The target is a negative modulator of initiation of replication SeqA N-terminal domain-containing protein, from Chloroflexota.

Target sequence: MMNPIRMHQIDVDEEVYNFLKQHAEPFKDTPNSVLRRFLPLKSGTVEIKDNNGRKFFPQFSESVPNALAQILEMIILVKNQGLSRVEATHKVADFRGITTQAVIDKYCRQLGKRAYEVDELLMTSNMDEFKTLLIERFPYHSKVIESTFDEIKR

Starting minibinder: SPIEELKRAIENRDAAELKRLLKKYGIKALEYDEHDKELYMLDSKGRNYAVKASRSEFDFVIDVASQ

Structure prediction before any mutation:
């Protein structure tokens, strides 16, 4: 049974307010959504059952760096399961036992992109730019990148 | 492969070989993920030479790179 989501108002000091503003993506975040990315809360998981109850994360070889695996998992969830980038990232984070913001910070750093730029890469219908960027950043793992991009809906 | 060369030099604590490889591959930055036990060695273009590494191995790489 789903419990009703209740919203509350709280007072925060200037330092907390500025932290929330610094980390908010304009027109996409609320104070609550920023806080949930930074807190180790057990959010409701989004279970994707389109594959008849199969695991929704692909299995990558142990030789694939976790930094790359997290990016590819996020891409698969966005493109094949129709999740937003943040929803996909949340599932990756939950599976790995880390915060959503930790996953976001890592792939933004690894790609050299801000979050909105990652959104732009994901919105490209053929995904060629994202694929090229990943091959540039992980040239010794081009086979798993190529294979993943062959399997996504684009 | 560059990754296997780097991994072997680190595992063997071979400072001279590691120093040679860091220069050969133009490694400019190091990042360590304690949760995943994973070391990222990055060149100036952000190319990632990622290896599994313990904290001790990461400390060794720092020592070599700072010489």
């Amino acid at each position: 049974m789903m419990n009703p989501i209740r919203m509350h108002q709280i007072d925060v000091d200037e330092e907390v307010y500025n932290f929330l503003k610094q980390h908010a993506e304009p027109f996409k975040d609320t104070p609550n959504s920023v806080l949930r990315r930074f807190l180790p809360l057990k959010s409701g998981t989004v279970e994707i059952k389109d594959n008849n109850g199969r695991k929704f994360f692909p299995q990558f070889s142990e030789s694939v760096p976790n930094a790359l695996a997290q990016i590819l998992e996020m891409i698969i969830l966005v493109k094949n399961q129709g999740l937003s980038r943040v929803e996909a990232t949340h599932k990756v984070a939950d599976f790995r036992g880390i915060t959503t913001q930790a996953v976001i910070d890592k792939y933004c750093r690894q790609l050299g992109k801000r979050a909105y730029e990652v959104d732009e890469l994901l919105m490209t219908s053929n995904m060629d730019e994202f694929k090229t960027l990943l091959i540039e950043r992980f040239p010794y793992h081009s086979k798993v990148i190529e294979s993943t991009f062959d399997e996504i809906k684009r | 492969s560059p990754i296997e060369e780097l991994k072997r030099a680190i595992e063997n604590r071979d400072a001279a070989e590691l120093k040679r490889l860091l220069k050969k591959y133009g490694i400019k930055a190091l990042e360590y993920d304690e949760h995943d036990k994973e070391l990222y060695m990055l060149d100036s273009k952000g190319r990632n030479y990622a290896v599994k590494a313990s904290r001790s191995e990461f400390d060794f790489v720092i020592d070599v790179a700072s010489q």

All structures and binding outcomes here are computed predictions, untested by experiment.

Does Y40→F, on the binder's second strand, improve binding to the target?

Result: No, it makes predicted binding far worse. Y40 rests against the target's A67 and K106 and hydrogen-bonds to K106. Phenylalanine lacks only the hydroxyl, yet the mutant has no reliable bound position, suggesting that this polar tip matters.

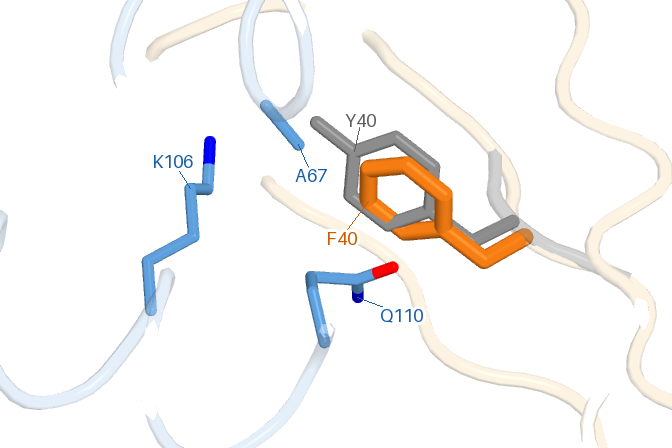
Y40→F, with the old side chain gray, the new one orange, and target residues A67, K106 and Q110 blue. Throughout, dashed lines are the polar contacts of just the one model drawn; the description keeps to bonds found in a majority of the models.

Would the E38→Q mutant, also altered on the second strand, outcompete the running best?

Result: No, it is predicted to lose. Glutamine keeps the hydrogen bond to the target's N66 backbone and the contact with P65, but no longer packs against N66. Binder D36 gains a hydrogen bond to N66, apparently too little to offset the lost packing or charge.

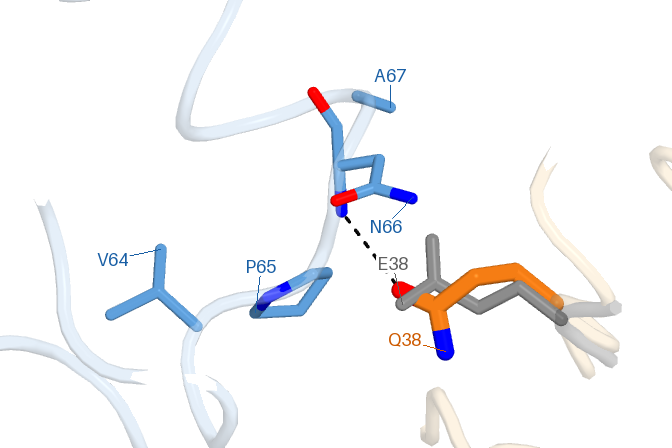
E38→Q beside target residues P65, N66 and A67.

How does F58→L, in the third helix, bind compared with the running best?

Result: It is predicted to bind more tightly, and becomes the running best. Neither side chain makes lasting contact with the target, so the contacts don't explain the gain.

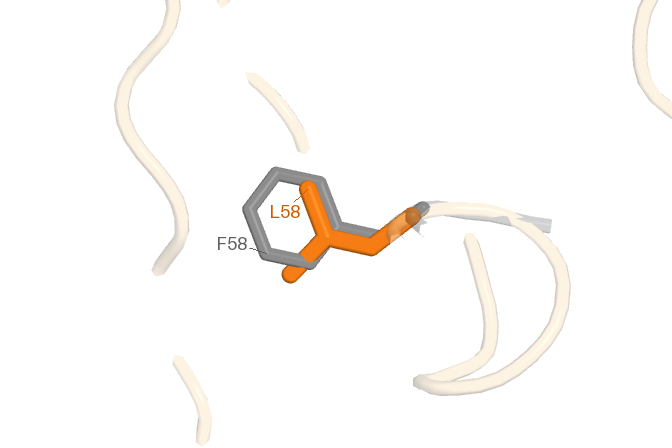
F58→L, with no target residue close enough to show.

Would R47→H, on the third strand, strengthen the binder's grip?

Result: No, it greatly weakens the predicted grip. Arginine lies against the target's P139 and Y140. Histidine keeps P139 and adds a hydrogen bond to the target's E136 backbone, but loses Y140, perhaps for lack of reach. Other contacts shift too, with binder Y40 trading target K106 for P65 and the A67 backbone.

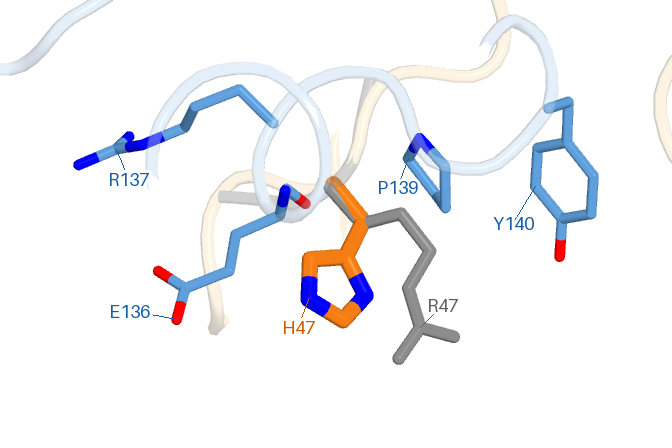
R47→H beside target residues E136, P139 and Y140.

Does the binder bind better with Y40→P?

Result: No, it is predicted to be far worse. No convincing complex forms. Proline removes the ring and hydroxyl that meet the target's A67 and K106, and its constrained backbone probably distorts the second strand.

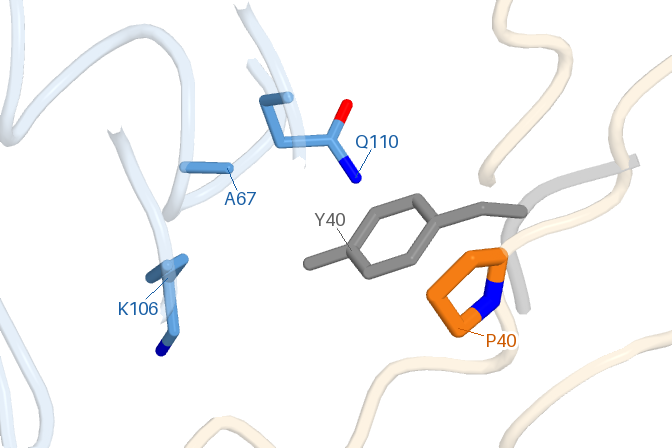
Y40→P beside target residues A67, K106 and Q110.

Would ordering E38→T + R47→N give me a better binder than I have now?

Result: No, a much worse one is expected. The mutant cannot be placed reliably on the target. Both strand residues get shorter, which may pull position 38 away from the target's P65 and N66, and position 47 from its P139 and Y140. Either mutation could be responsible.

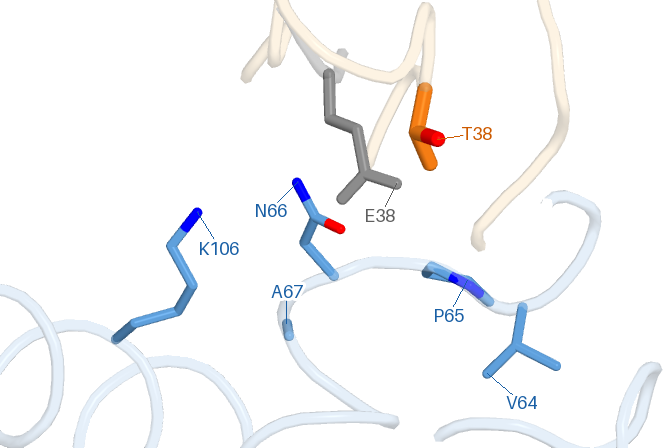
E38→T beside target residues P65, N66, A67 and K106.

Does H35→F + A50→K improve binding?

Result: No, predicted binding gets far worse. Binder H35, in a loop, touches target I98 and hydrogen-bonds to the R96 backbone, while A50, on the third strand, sits against target P65. The mutant's placement is uncertain. Phenylalanine cannot make a side-chain hydrogen bond and lysine may crowd P65, but their effects can't be separated.

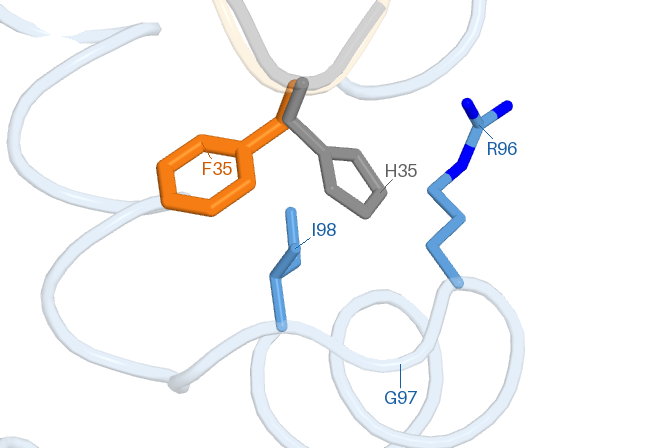
H35→F, overlaid on the earlier design's pose, beside target residues R96, G97 and I98.

Would A29→I + N48→I outcompete the running best?

Result: Yes, it is predicted to win, and both mutations join F58→L in the running best. On the third strand, I48 gives up asparagine's hydrogen bond to target Q110 but nestles against Q110, R137 and F138, keeping the backbone bond to R137. Position 29, on the first strand, has no persistent target contact before or after.

Nearby, binder L30 now touches target R109, and binder E31 gains a salt bridge to K106 and a hydrogen bond to Q110. Binder D36 and Y40 lose their polar links to K106, and E38 leaves target P65. Better hydrophobic packing at 48 is a plausible explanation, though neither mutation is tested alone.

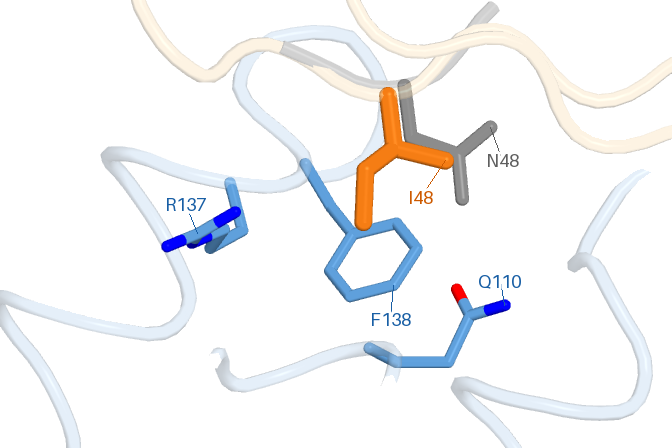
N48→I beside target residues Q110, R137 and F138.

How does D59→N bind compared with the running best?

Result: Its predicted binding is about the same, so it isn't kept. This third-helix position has no sustained contact with the target in either form, and its charge seems to matter little.

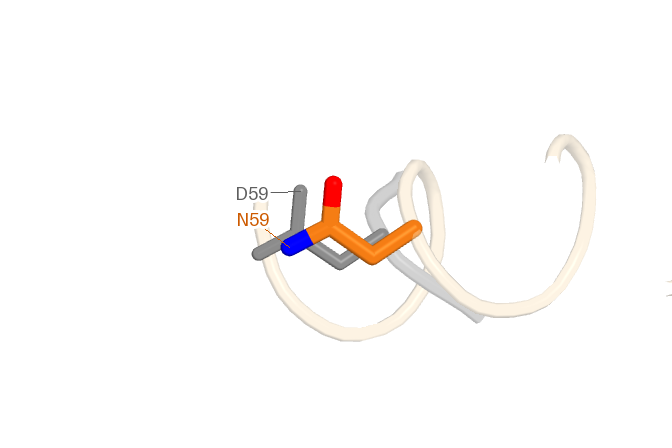
D59→N, with no target residue close enough to show.

Would E31→I, on the first strand, strengthen the grip?

Result: No, the modelled grip is much weaker. Glutamate forms salt bridges with the target's K106 and R109 and a hydrogen bond with Q110. Isoleucine, with neither charge nor polar tip, only grazes these residues.

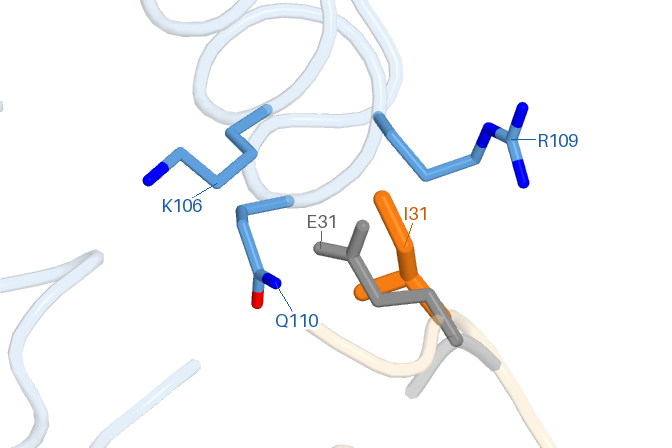
E31→I beside target residues K106, R109 and Q110.

Does the binder bind better with E31→K?

Result: No, the prediction is far worse. No dependable binding arrangement emerges. Lysine puts a positive charge where glutamate paired with the target's positive K106 and R109, probably turning attraction into repulsion.

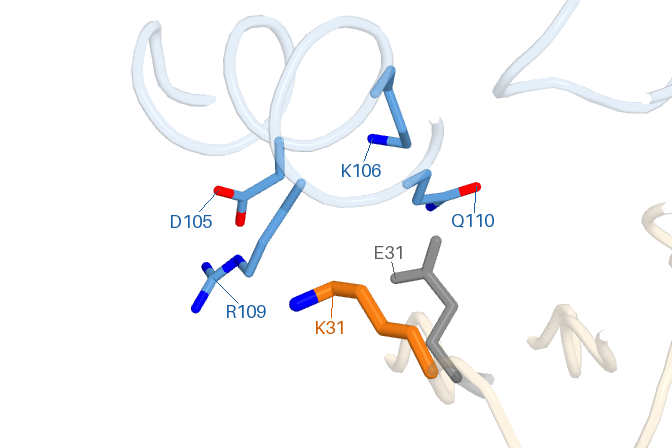
E31→K beside target residues D105, K106, R109 and Q110.

Would ordering E31→Y give me a better binder?

Result: No, it is predicted to be much worse. Tyrosine lies against the target's K106 and R109 and still hydrogen-bonds to Q110, but forms no salt bridges. Binder G46 gains a backbone hydrogen bond to target R137, while L30 loses target R109 and D36 its bond to target N66. Ring packing appears a poor substitute for charge pairing.

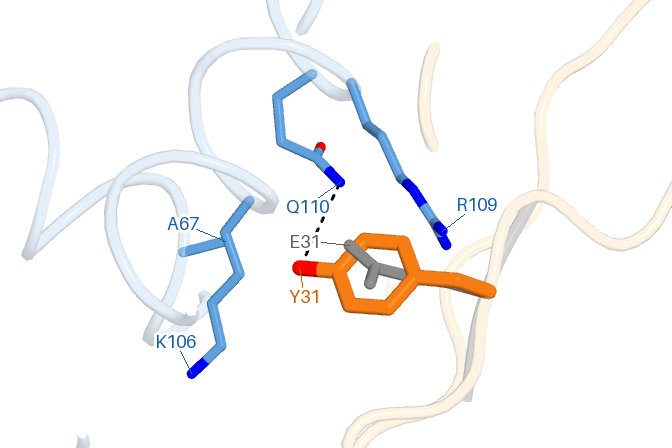
E31→Y beside target residues A67, K106, R109 and Q110.

Does I48→Y improve binding?

Result: No, it makes computed binding far worse. Isoleucine fits among the target's Q110, R137 and F138, whereas the mutant finds no well-defined position. The larger ring may be too bulky to allow the backbone bond to R137.

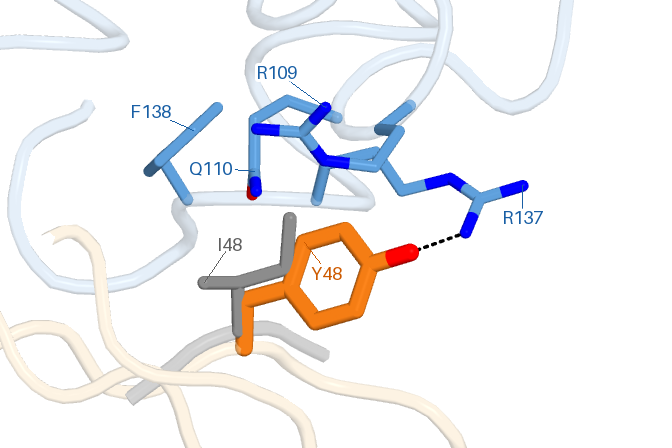
I48→Y beside target residues Q110, R137 and F138.

Would L18→F + E31→Y outcompete the running best?

Result: No, it is expected to lose by a wide margin. Position 18, in the second helix, makes no lasting target contact either way. Y31 touches the target's K106 and hydrogen-bonds to Q110, again without salt bridges. Binder P2 and I3 also lose target Y140, and L30 loses target R109. Since E31→Y alone does similar harm, the part played by L18→F is unclear.

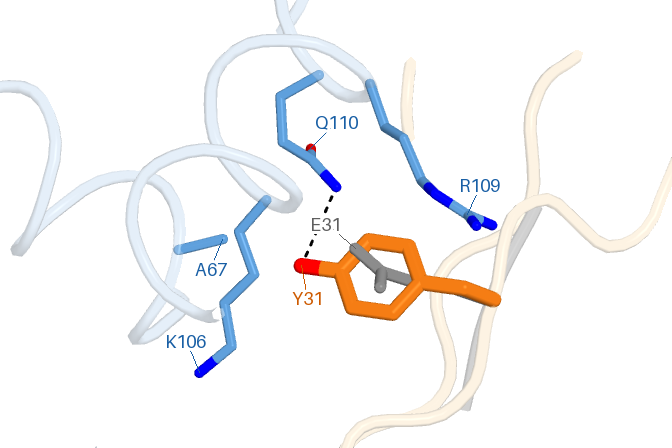
E31→Y in the double mutant, beside target residues K106, R109 and Q110.

How does A50→F bind compared with the running best?

Result: It is predicted to bind much more weakly. Phenylalanine touches target P65 as alanine does, gaining no new partner, while binder H35 loses target I98. The ring may nudge the binder out of place, though these contacts only partly explain so large a drop.

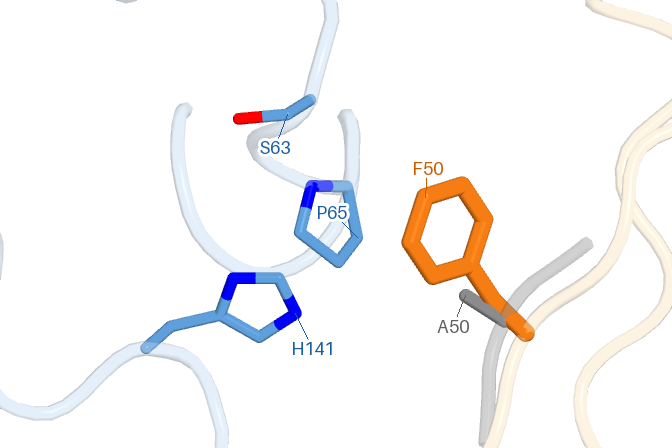
A50→F beside target residues S63, P65 and H141.

Would E31→W + I48→Y strengthen the grip?

Result: No, the predicted grip weakens sharply. The mutant has no trustworthy placement on the target. Tryptophan removes the charge facing the target's K106 and R109, and tyrosine may crowd its Q110, R137 and F138. I48→Y is already very damaging alone, so tryptophan's share is unknown.

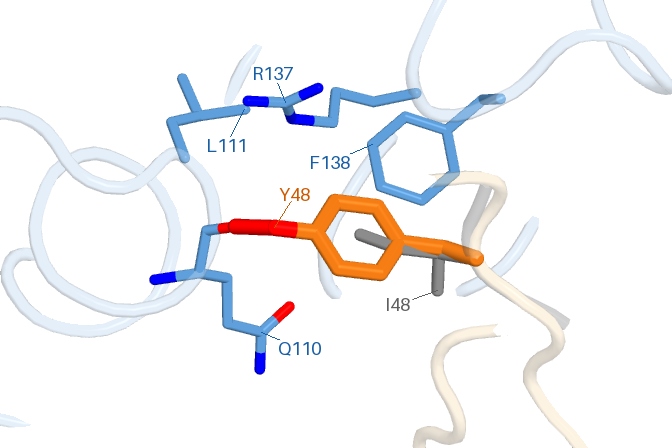
I48→Y in the double mutant, beside target residues Q110, L111, R137 and F138.

Does the binder bind better with E31→L?

Result: No, it is predicted to bind worse. Leucine still leans on target R109 but loses the salt bridges and the hydrogen bond to Q110. The backbones of binder L30 and G46 gain hydrogen bonds to target R109 and R137, respectively, which may help explain why leucine costs less than isoleucine.

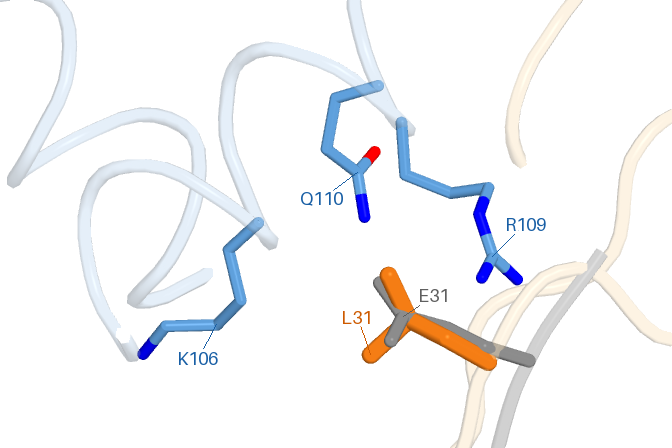
E31→L beside target residues K106, R109 and Q110.

The best design overall carries A29→I + N48→I + F58→L. It has a confidently modelled interface and is predicted to bind far better than the starting design.

Final sequence: SPIEELKRAIENRDAAELKRLLKKYGIKILEYDEHDKELYMLDSKGRIYAVKASRSELDFVIDVASQ

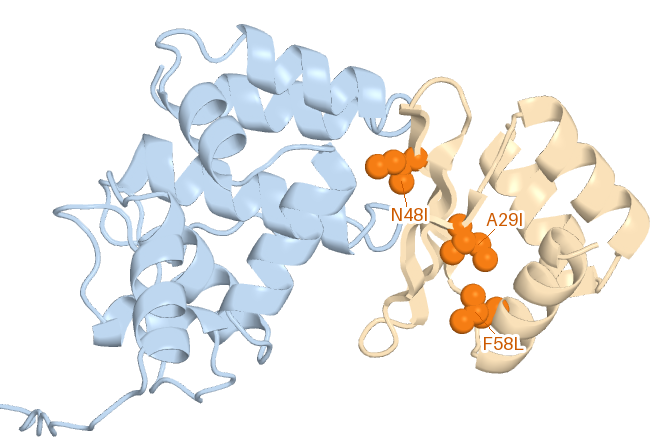
The final complex, with the target pale blue, the binder pale orange and the mutated side chains as orange spheres.

So what does this target want? The predictions favor a negative side chain at binder position 31, facing the target's K106, R109 and Q110. Glutamate beats every hydrophobic, aromatic or positive replacement tried. At 48, they favor a medium-sized hydrophobic residue against the target's Q110, R137 and F138, although isoleucine's gain comes together with I29. Leucine at 58 also helps, without any steady contact.

Around the target's P65, N66 and A67, the predictions favor glutamate at 38, a small residue at 50 and tyrosine at 40, which in the final design hydrogen-bonds to the target backbone. Arginine is preferred at 47, beside target P139. They argue against shortening that arginine, removing the hydroxyl or adding proline at 40, neutralizing 31 or 38, and putting large rings at 48 or 50.